The target was ribosome-binding factor A from Eubacteriaceae bacterium.

Target sequence: MAHRVDRVNEEIKRELSRLIREEVKDYRLQGRMVSIVKVDSSNDFKIAKVYISVLEGKEARDEVTEALNGAKGYLRRELGKRLKTYHTPQINFVSDDTLEYGIKMNALISELNKKNHDK

Starting nanobody (VHH), numbered sequentially along the chain: QVQLVESGGGSVQAGGSLRLSCAASGSTSTFVAMGWYRQAPGKQRELVAAIDLNPNTKYADFVKGRFTISRDNAKNTVYLQMNSLKPEDTAVYYCKAHEPIESGLSDTISYWGQGTQVTVSS

Here is the predicted structure of the unmutated complex.
């Protein structure tokens, strides 16, 4: 149901953001600000696409995406320890500059910002 | 059009403090991330500190707890409190703000400020 998928995606976003900041020590992340913009899980929760933003630009984003995908097995296991769900999806980090993605992500970020105002 | 305007730079003695501000105007959107970079003469521009919407913060190793980044989303403004300044902190400090990828661009949409000079004398 739509509310449950949204909640799971937000939980994944929150926990992966923390894991990437605290646990991933790959040199390609050094000196770079990595943010998760959106998590898009399949309806059966088998796969979650994780869209990232890197403040330093597209080249840095591509490098960071490669590093994170190289660590996705580890990140999935650590995520599974933190999620309170039956199943932890396979994690795919996306470095995608397609036209439709960019437009959708800008709209979504604006919407999430308004919903997820200060604590 | 989006403009980033830095302020708060200047000259200070070693051990002193400065507070940089960067205000974004011309946009109703909230930025995914905002941050500060610095560039000393003959060196590459390097990240100092950044903050996103979660919020998560990132500091360069050389900051060592001396600087604190914060943001005020209502004002579209990011701040850098710089304490215990050292001569090696002398540089032009640039604000950067980052939005999602825009259609047709090879990079994500980013905006840079004009820079503000920070000079730390021994």
């Amino acid at each position: 149901m739509a509310h449950r998928v949204d909640r799971v995606n937000e939980e994944i976003k929150r926990e992966l953001s923390r894991l990437i900041r605290e646990e991933v020590k790959d040199y390609r992340l050094q000196g770079r600000m990595v943010s998760i913009v959106k998590v898009d899980s399949s309806n059966d929760f088998k796969i979650a696409k994780v869209y990232i933003s890197v403040l330093e630009g597209k080249e840095a984003r591509d490098e960071v995406t490669e590093a994170l995908n190289g660590a996705k097995g580890y990140l999935r296991r650590e995520l599974g320890k933190r999620l309170k769900t039956y199943h932890t999806p396979q994690i795919n980090f996306v470095s995608d500059d397609t036209l439709e993605y960019g437009i959708k992500m800008n709209a979504l970020i604006s919407e999430l910002n308004k919903k997820n105002h200060d604590k | 059009q989006v403009q980033l305007v830095e302020s708060g730079g200047g000259s200070v003695q070693a051990g002193g403090s400065l507070r940089l501000s960067c205000a974004a105007s011309g946009s109703t959107s909230t930025f995914v991330a905002m941050g500060w970079y610095r560039q000393a003469p003959g060196k590459q521009r390097e990240l100092v500190a950044a903050i996103d919407l979660n919020p998560n913060t990132k500091y360069a190793d050389f900051v060592k707890g001396r600087f604190t980044i914060s943001r005020d989303n209502a004002k579209n403004t990011v701040y850098l409190q710089m304490n215990s300044l050292k001569p090696e902190d002398t540089a032009v400090y640039y604000c950067k703000a980052h939005e999602p990828i825009e259609s047709g661009l090879s990079d994500t949409i980013s905006y840079w400020g004009q820079g503000t000079q920070v000079t730390v004398s021994s």

All structures and binding outcomes here are a model's in silico predictions, not measurements.

## Variant 1: position 35

Mutating glycine 35 to glutamine in the nanobody's CDR1 was predicted to destabilize the complex. In the starting design, which served as the reference, Gly35 only grazed the target's Leu55. With glutamine there, the model could not place the nanobody reliably. Glycine has no side chain, so the replacement may have needed room that was not available. The starting design remained the reference.

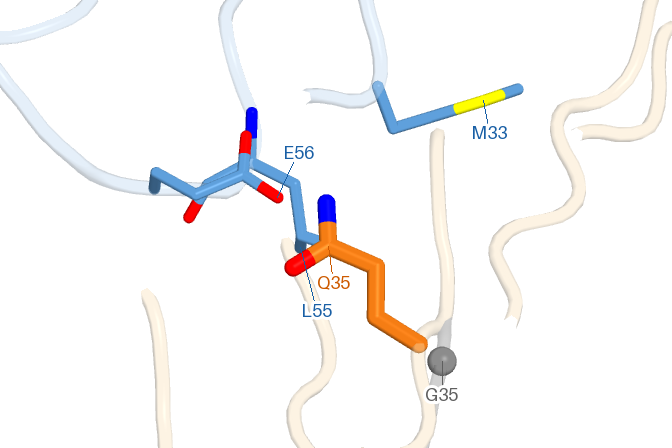
Glycine 35 to glutamine, overlaid on the reference pose near target Met33, Leu55 and Glu56, with the old residue gray, the new one orange and the target blue. Dashes in these pictures mark polar contacts in a single prediction; a bond that most other predictions lack is treated as absent in the text.

## Variant 2: position 52

With aspartate 52 to phenylalanine in CDR2, predicted binding was much weaker. The nanobody's Asp52 had rested against target Met33 and Ser35 and formed a hydrogen bond with the serine. A phenyl ring is bulkier and cannot make that bond, either of which could explain why no dependable binding mode emerged. Asp52 was retained.

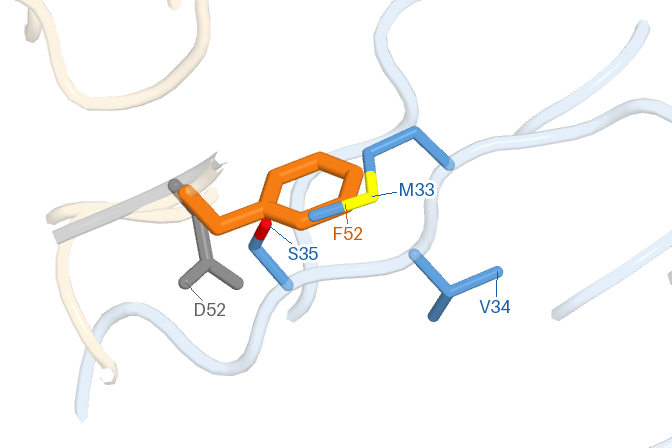
Aspartate 52 to phenylalanine, overlaid on the reference pose beside target Met33, Val34 and Ser35.

## Variant 3: positions 50 and 106

This variant combined alanine 50 to arginine in CDR2 with serine 106 to proline in CDR3, and it underperformed in silico by a wide margin. Ala50 had lain against the target's Met33, while Ser106 had no consistent partner. The variant's placement on the target was uncertain. A long, charged arginine may fit poorly against methionine, and proline may have constrained the loop, but the two effects could not be separated. Neither mutation was kept.

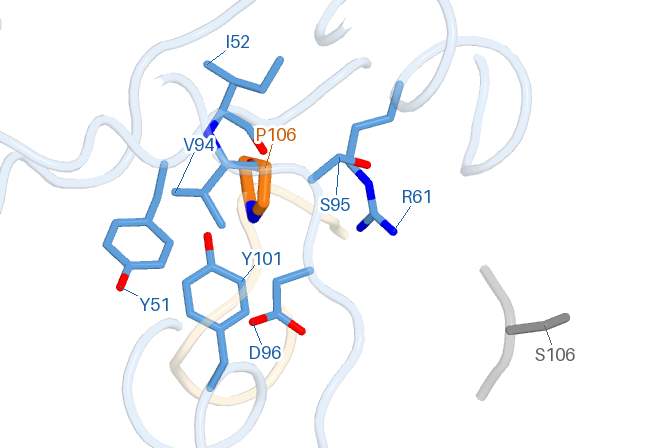
Serine 106 to proline, overlaid on the reference pose near target residues including Tyr51, Ile52, Arg61 and Val94.

## Variant 4: position 110

Changing serine 110 to lysine in CDR3 left predicted binding essentially unchanged. Ser110 had made only marginal contact with target Leu55, and the lysine found no lasting partner. The nanobody adopted a different pose, but the position itself seemed to contribute little with either side chain. The reference stayed as it was.

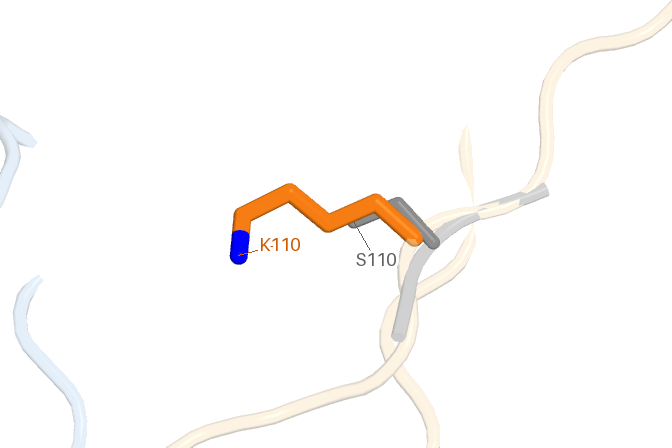
Serine 110 to lysine, with the reference overlaid on the new pose and no target residue close enough to be drawn.

## Variant 5: position 98

Histidine 98 to tyrosine, also in CDR3, was expected to give a weaker binder. His98 had hydrogen-bonded to the target's Ser53 while leaning on its Leu55, and the tyrosine variant could not be positioned with confidence. Tyrosine can form hydrogen bonds too, but its hydroxyl sits at the far end of a larger ring, so it may have overreached this site. The mutation was dropped.

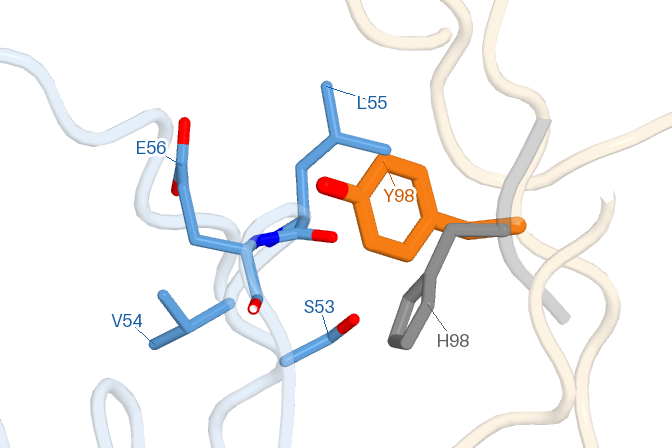
Histidine 98 to tyrosine, overlaid on the reference pose alongside target Ser53, Val54, Leu55 and Glu56.

## Variant 6: positions 50 and 103

Alanine 50 to leucine in CDR2 and serine 103 to tyrosine in CDR3 together reduced predicted binding sharply. Ser103 had no persistent contact to lose, whereas Ala50 had touched target Met33. The model found no convincing pose for the variant. Leucine ordinarily suits a methionine neighbor, so if position 50 was responsible, size is a likelier cause than chemistry. That would also fit the arginine in variant 3, although both variants carried a second mutation. The reference was unchanged.

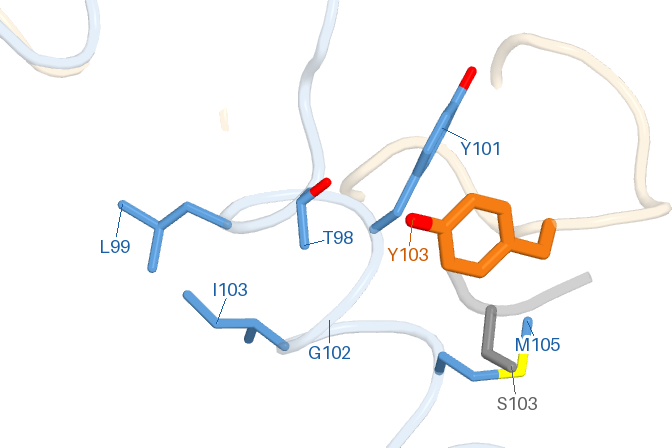
Serine 103 to tyrosine, shown with target residues including Leu99, Tyr101, Ile103 and Met105.

## Variant 7: position 32

Mutating valine 32 to isoleucine in CDR1 was predicted to stabilize the complex. Val32 had just brushed the target's Ser35, Val37 and Ser53, all on β-strands, whereas Ile32 settled against Val37 and Ser53. Isoleucine keeps valine's branched, nonpolar character and adds one carbon, which was probably enough to close a small gap over the sheet. This variant became the reference.

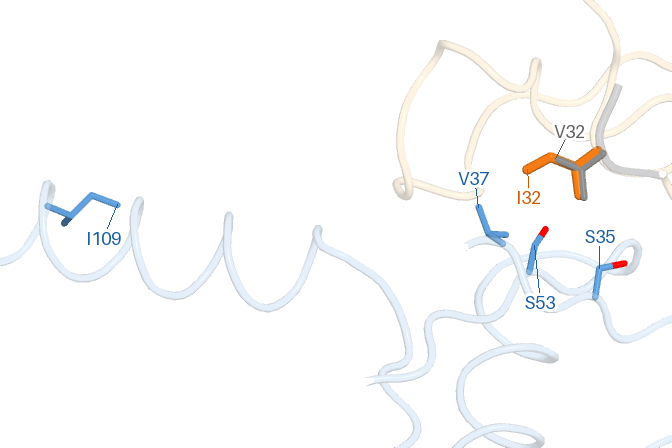
Valine 32 to isoleucine, shown with target Ser35, Val37, Ser53 and Ile109.

## Variant 8: positions 54 and 107

Predicted binding improved when asparagine 54 to aspartate in CDR2 was paired with aspartate 107 to serine in CDR3. Asn54 had made only slight contact with target Ser17, while Asp54 formed a salt bridge with Lys13 on the same target helix. Aspartate has nearly the shape of asparagine, so it offered the lysine a negative charge without adding bulk.

At position 107, the nanobody gave up the salt bridge that aspartate had made with target Arg61 in the reference, and serine had no regular contact. One ion pair was thus exchanged for another. The new bridge is a plausible source of the gain, but neither mutation was tested alone. Both were carried into the new reference.

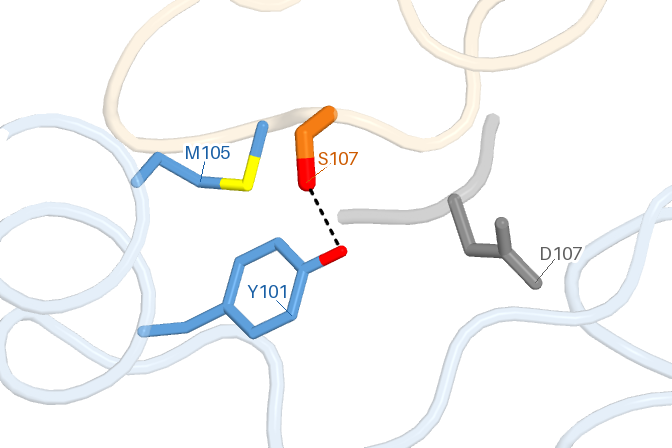
Aspartate 107 to serine, with the reference overlaid on the new pose near target Tyr101 and Met105.

## Variant 9: position 107

Serine 107 to asparagine performed about as well as the reference in silico. Unlike the serine, Asn107 reached the target's Arg61 and lay against it. The added contact brought no clear benefit, which suggests that simply touching this arginine from position 107 was worth little. Ser107 stayed.

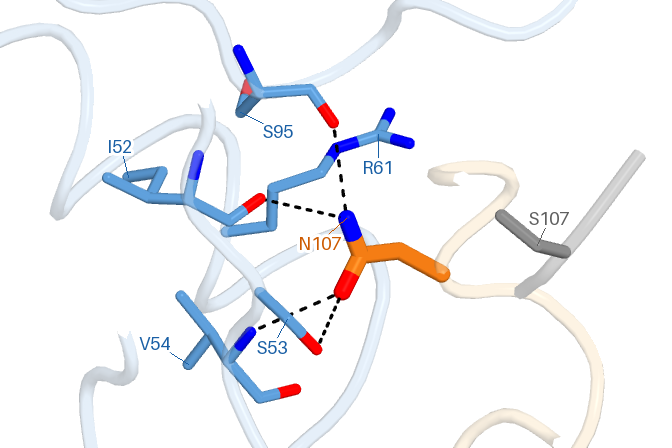
Serine 107 to asparagine, with the reference overlaid on the new pose near target residues including Ser53, Val54 and Arg61.

## Variant 10: position 98

The variant carrying histidine 98 to phenylalanine was expected to be a much weaker binder. In the current reference, His98 hydrogen-bonded to the backbone of target Val54 and still touched Leu55. Phenylalanine left the model without a reliable pose. Like the earlier tyrosine, it brought a larger ring, and it had no polar group to offer the target's backbone. A hydrophobic surface beside Leu55 was apparently not enough, and the mutation was discarded.

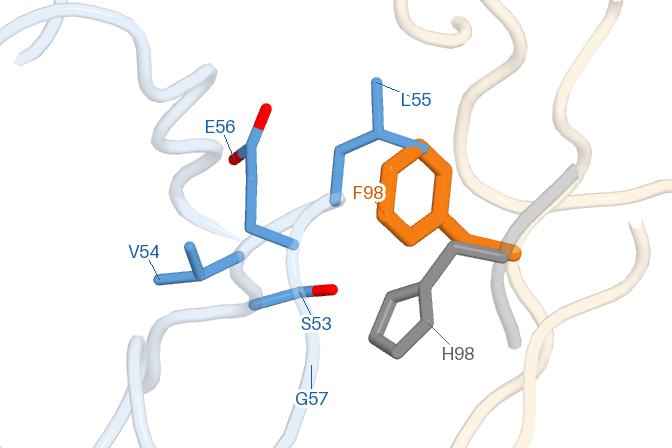
Histidine 98 to phenylalanine, overlaid on the reference pose beside target Ser53 through Gly57.

## Variant 11: position 52

Aspartate 52 to serine was predicted to destabilize the complex severely. The reference's Asp52 still contacted target Met33 and hydrogen-bonded to target Ser35, whereas the variant had no well-defined placement. Serine is small and polar, so excess bulk could not account for this result. Its short, neutral side chain probably could not reproduce the reach or hydrogen-bonding strength of the carboxylate. The reference kept its aspartate.

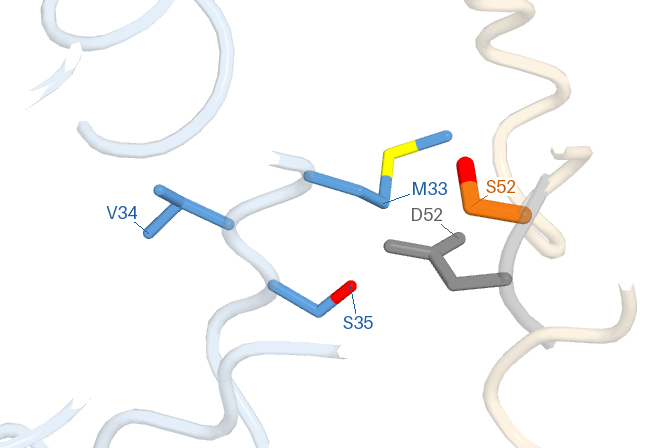
Aspartate 52 to serine, shown with target Met33, Val34 and Ser35.

## Variant 12: position 35

For glycine 35 to leucine, predicted binding was far weaker. Gly35 again lay just within reach of the target's Leu55, and a second leucine might have seemed a natural partner, yet no trustworthy complex was modelled. Polar glutamine and nonpolar leucine had now both fared poorly here, pointing to a shortage of space or a need for glycine's backbone flexibility. Gly35 was retained.

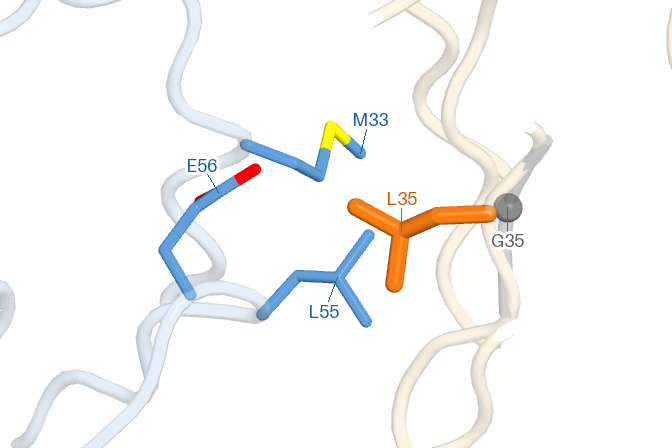
Glycine 35 to leucine, overlaid on the reference pose near target Met33, Leu55 and Glu56.

## Variant 13: position 52

Aspartate 52 to phenylalanine, this time on the reference carrying Ile32, Asp54 and Ser107, greatly underperformed in silico. As in variant 2, it removed the carboxylate that bonded to target Ser35 next to Met33, and the binding mode became uncertain. The gains elsewhere did not compensate. Taken with the serine result, this suggested a need for aspartate's particular combination of length and polarity. The mutation was not adopted.

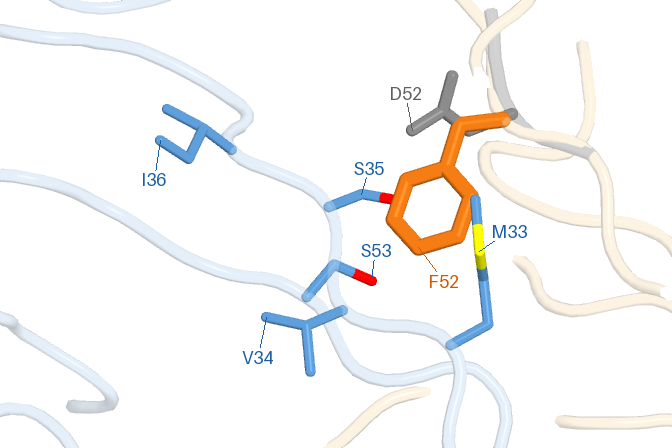
Aspartate 52 to phenylalanine, overlaid on the reference pose near target Met33 through Ile36 and Ser53.

## Variant 14: position 98

Changing histidine 98 to asparagine made predicted binding much stronger. Where His98 had bonded to the backbone of target Val54, Asn98 bonded to target Ser53, and the contact with Leu55 was preserved. The nanobody also moved somewhat on the target, and the backbone of its Ser106 gained a hydrogen bond to target Arg61.

Asparagine can donate and accept hydrogen bonds, as histidine can, but takes up less space. Given the results with tyrosine and phenylalanine, a compact polar side chain probably allowed CDR3 to seat more favorably. This variant became the reference.

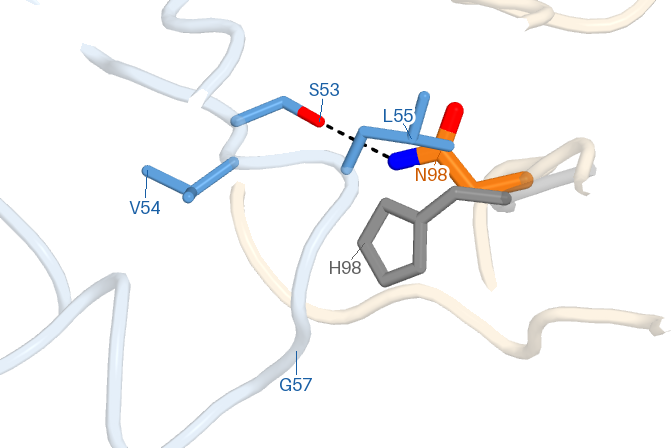
Histidine 98 to asparagine, shown with target Ser53, Val54, Leu55 and Gly57.

## Variant 15: positions 33 and 105

Combining alanine 33 to valine in CDR1 with leucine 105 to arginine in CDR3 greatly reduced predicted binding. The nanobody's Val33 kept alanine's contact with target Leu55 and added one with target Met33. Leu105 had hydrogen-bonded through its backbone to target Asp97, whereas Arg105 lay against target Glu100 and Lys104, close to the lysine's positive charge.

The nanobody was also displaced, and its framework lost contacts: Tyr37 no longer rested on target Glu56, and Leu47 parted from target Gly31 and Arg32. Charge repulsion at position 105 or crowding at position 33 could have caused this, and the paired mutations did not distinguish the two. Neither was kept.

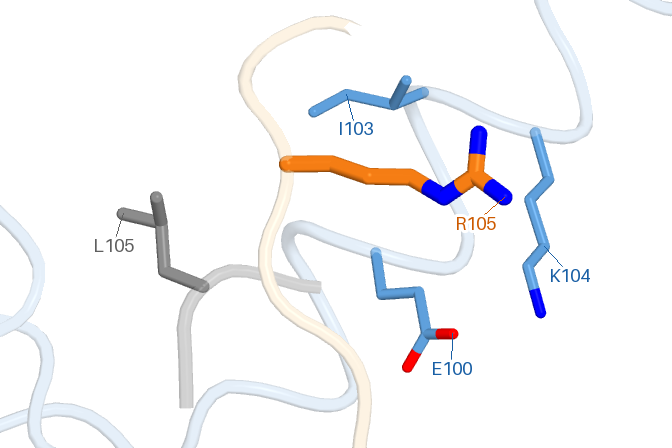
Leucine 105 to arginine, with the reference overlaid on the new pose near target Glu100, Ile103 and Lys104.

## The final design

Variant 14 was the best design overall. It carried valine 32 to isoleucine, asparagine 54 to aspartate, histidine 98 to asparagine and aspartate 107 to serine. Its interface was modelled with confidence, and it was expected to be a much stronger binder than the starting nanobody.

Final sequence: QVQLVESGGGSVQAGGSLRLSCAASGSTSTFIAMGWYRQAPGKQRELVAAIDLDPNTKYADFVKGRFTISRDNAKNTVYLQMNSLKPEDTAVYYCKANEPIESGLSSTISYWGQGTQVTVSS

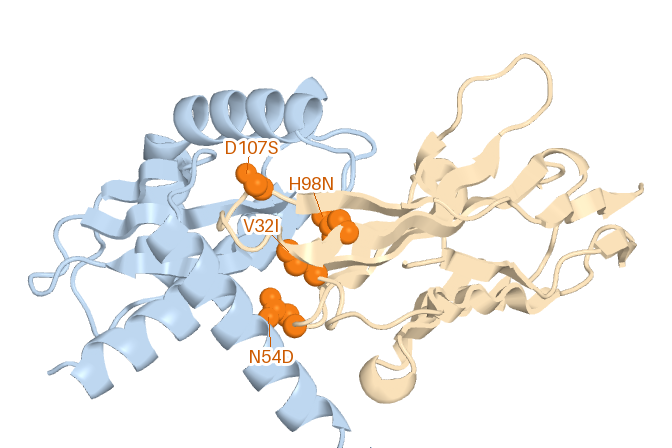
The whole final complex, with the target pale blue, the nanobody pale orange and the side chains that differ from the start as orange spheres.

## What the predictions favored

The modelled interface centered on two stretches of the target, Gly31 to Ser35 and Ser53 to Glu56. At the first, the predictions favored aspartate at nanobody position 52, bonded to target Ser35, with a small Ala50 beside target Met33. At the second, they favored a compact polar residue at position 98, with asparagine the best of those tried, and the modest extra nonpolar bulk of Ile32 against target Ser53. The nanobody's Ala33, Tyr37, Lys96 and Asn98 surrounded target Leu55.

Polar contacts extended this core. Nanobody Asp54 paired with target Lys13, Asn56 bonded to target Arg21, and Lys58 bonded to the backbone of target Leu29 and Arg32. In CDR3, Leu105 and Ser106 used their backbones to bond to target Asp97, and Ser106 also engaged target Ile52, Arg61 and Val94. In the framework, Tyr37 bonded to target Glu56 and Leu47 covered target Gly31 and Arg32. Several of these nanobody residues were never mutated, so their importance was inferred from contacts alone.

The predictions disfavored replacing the nanobody's Gly35 or Asp52 and placing larger aromatic rings at position 98. Bulk at position 50 and a positive charge near target Lys104 were also suspect, though seen only in double mutants. Positions 107 and 110 tolerated the single changes tried. Overall, predicted binding to this target benefited from small adjustments that preserved hydrogen bonding and refined the fit.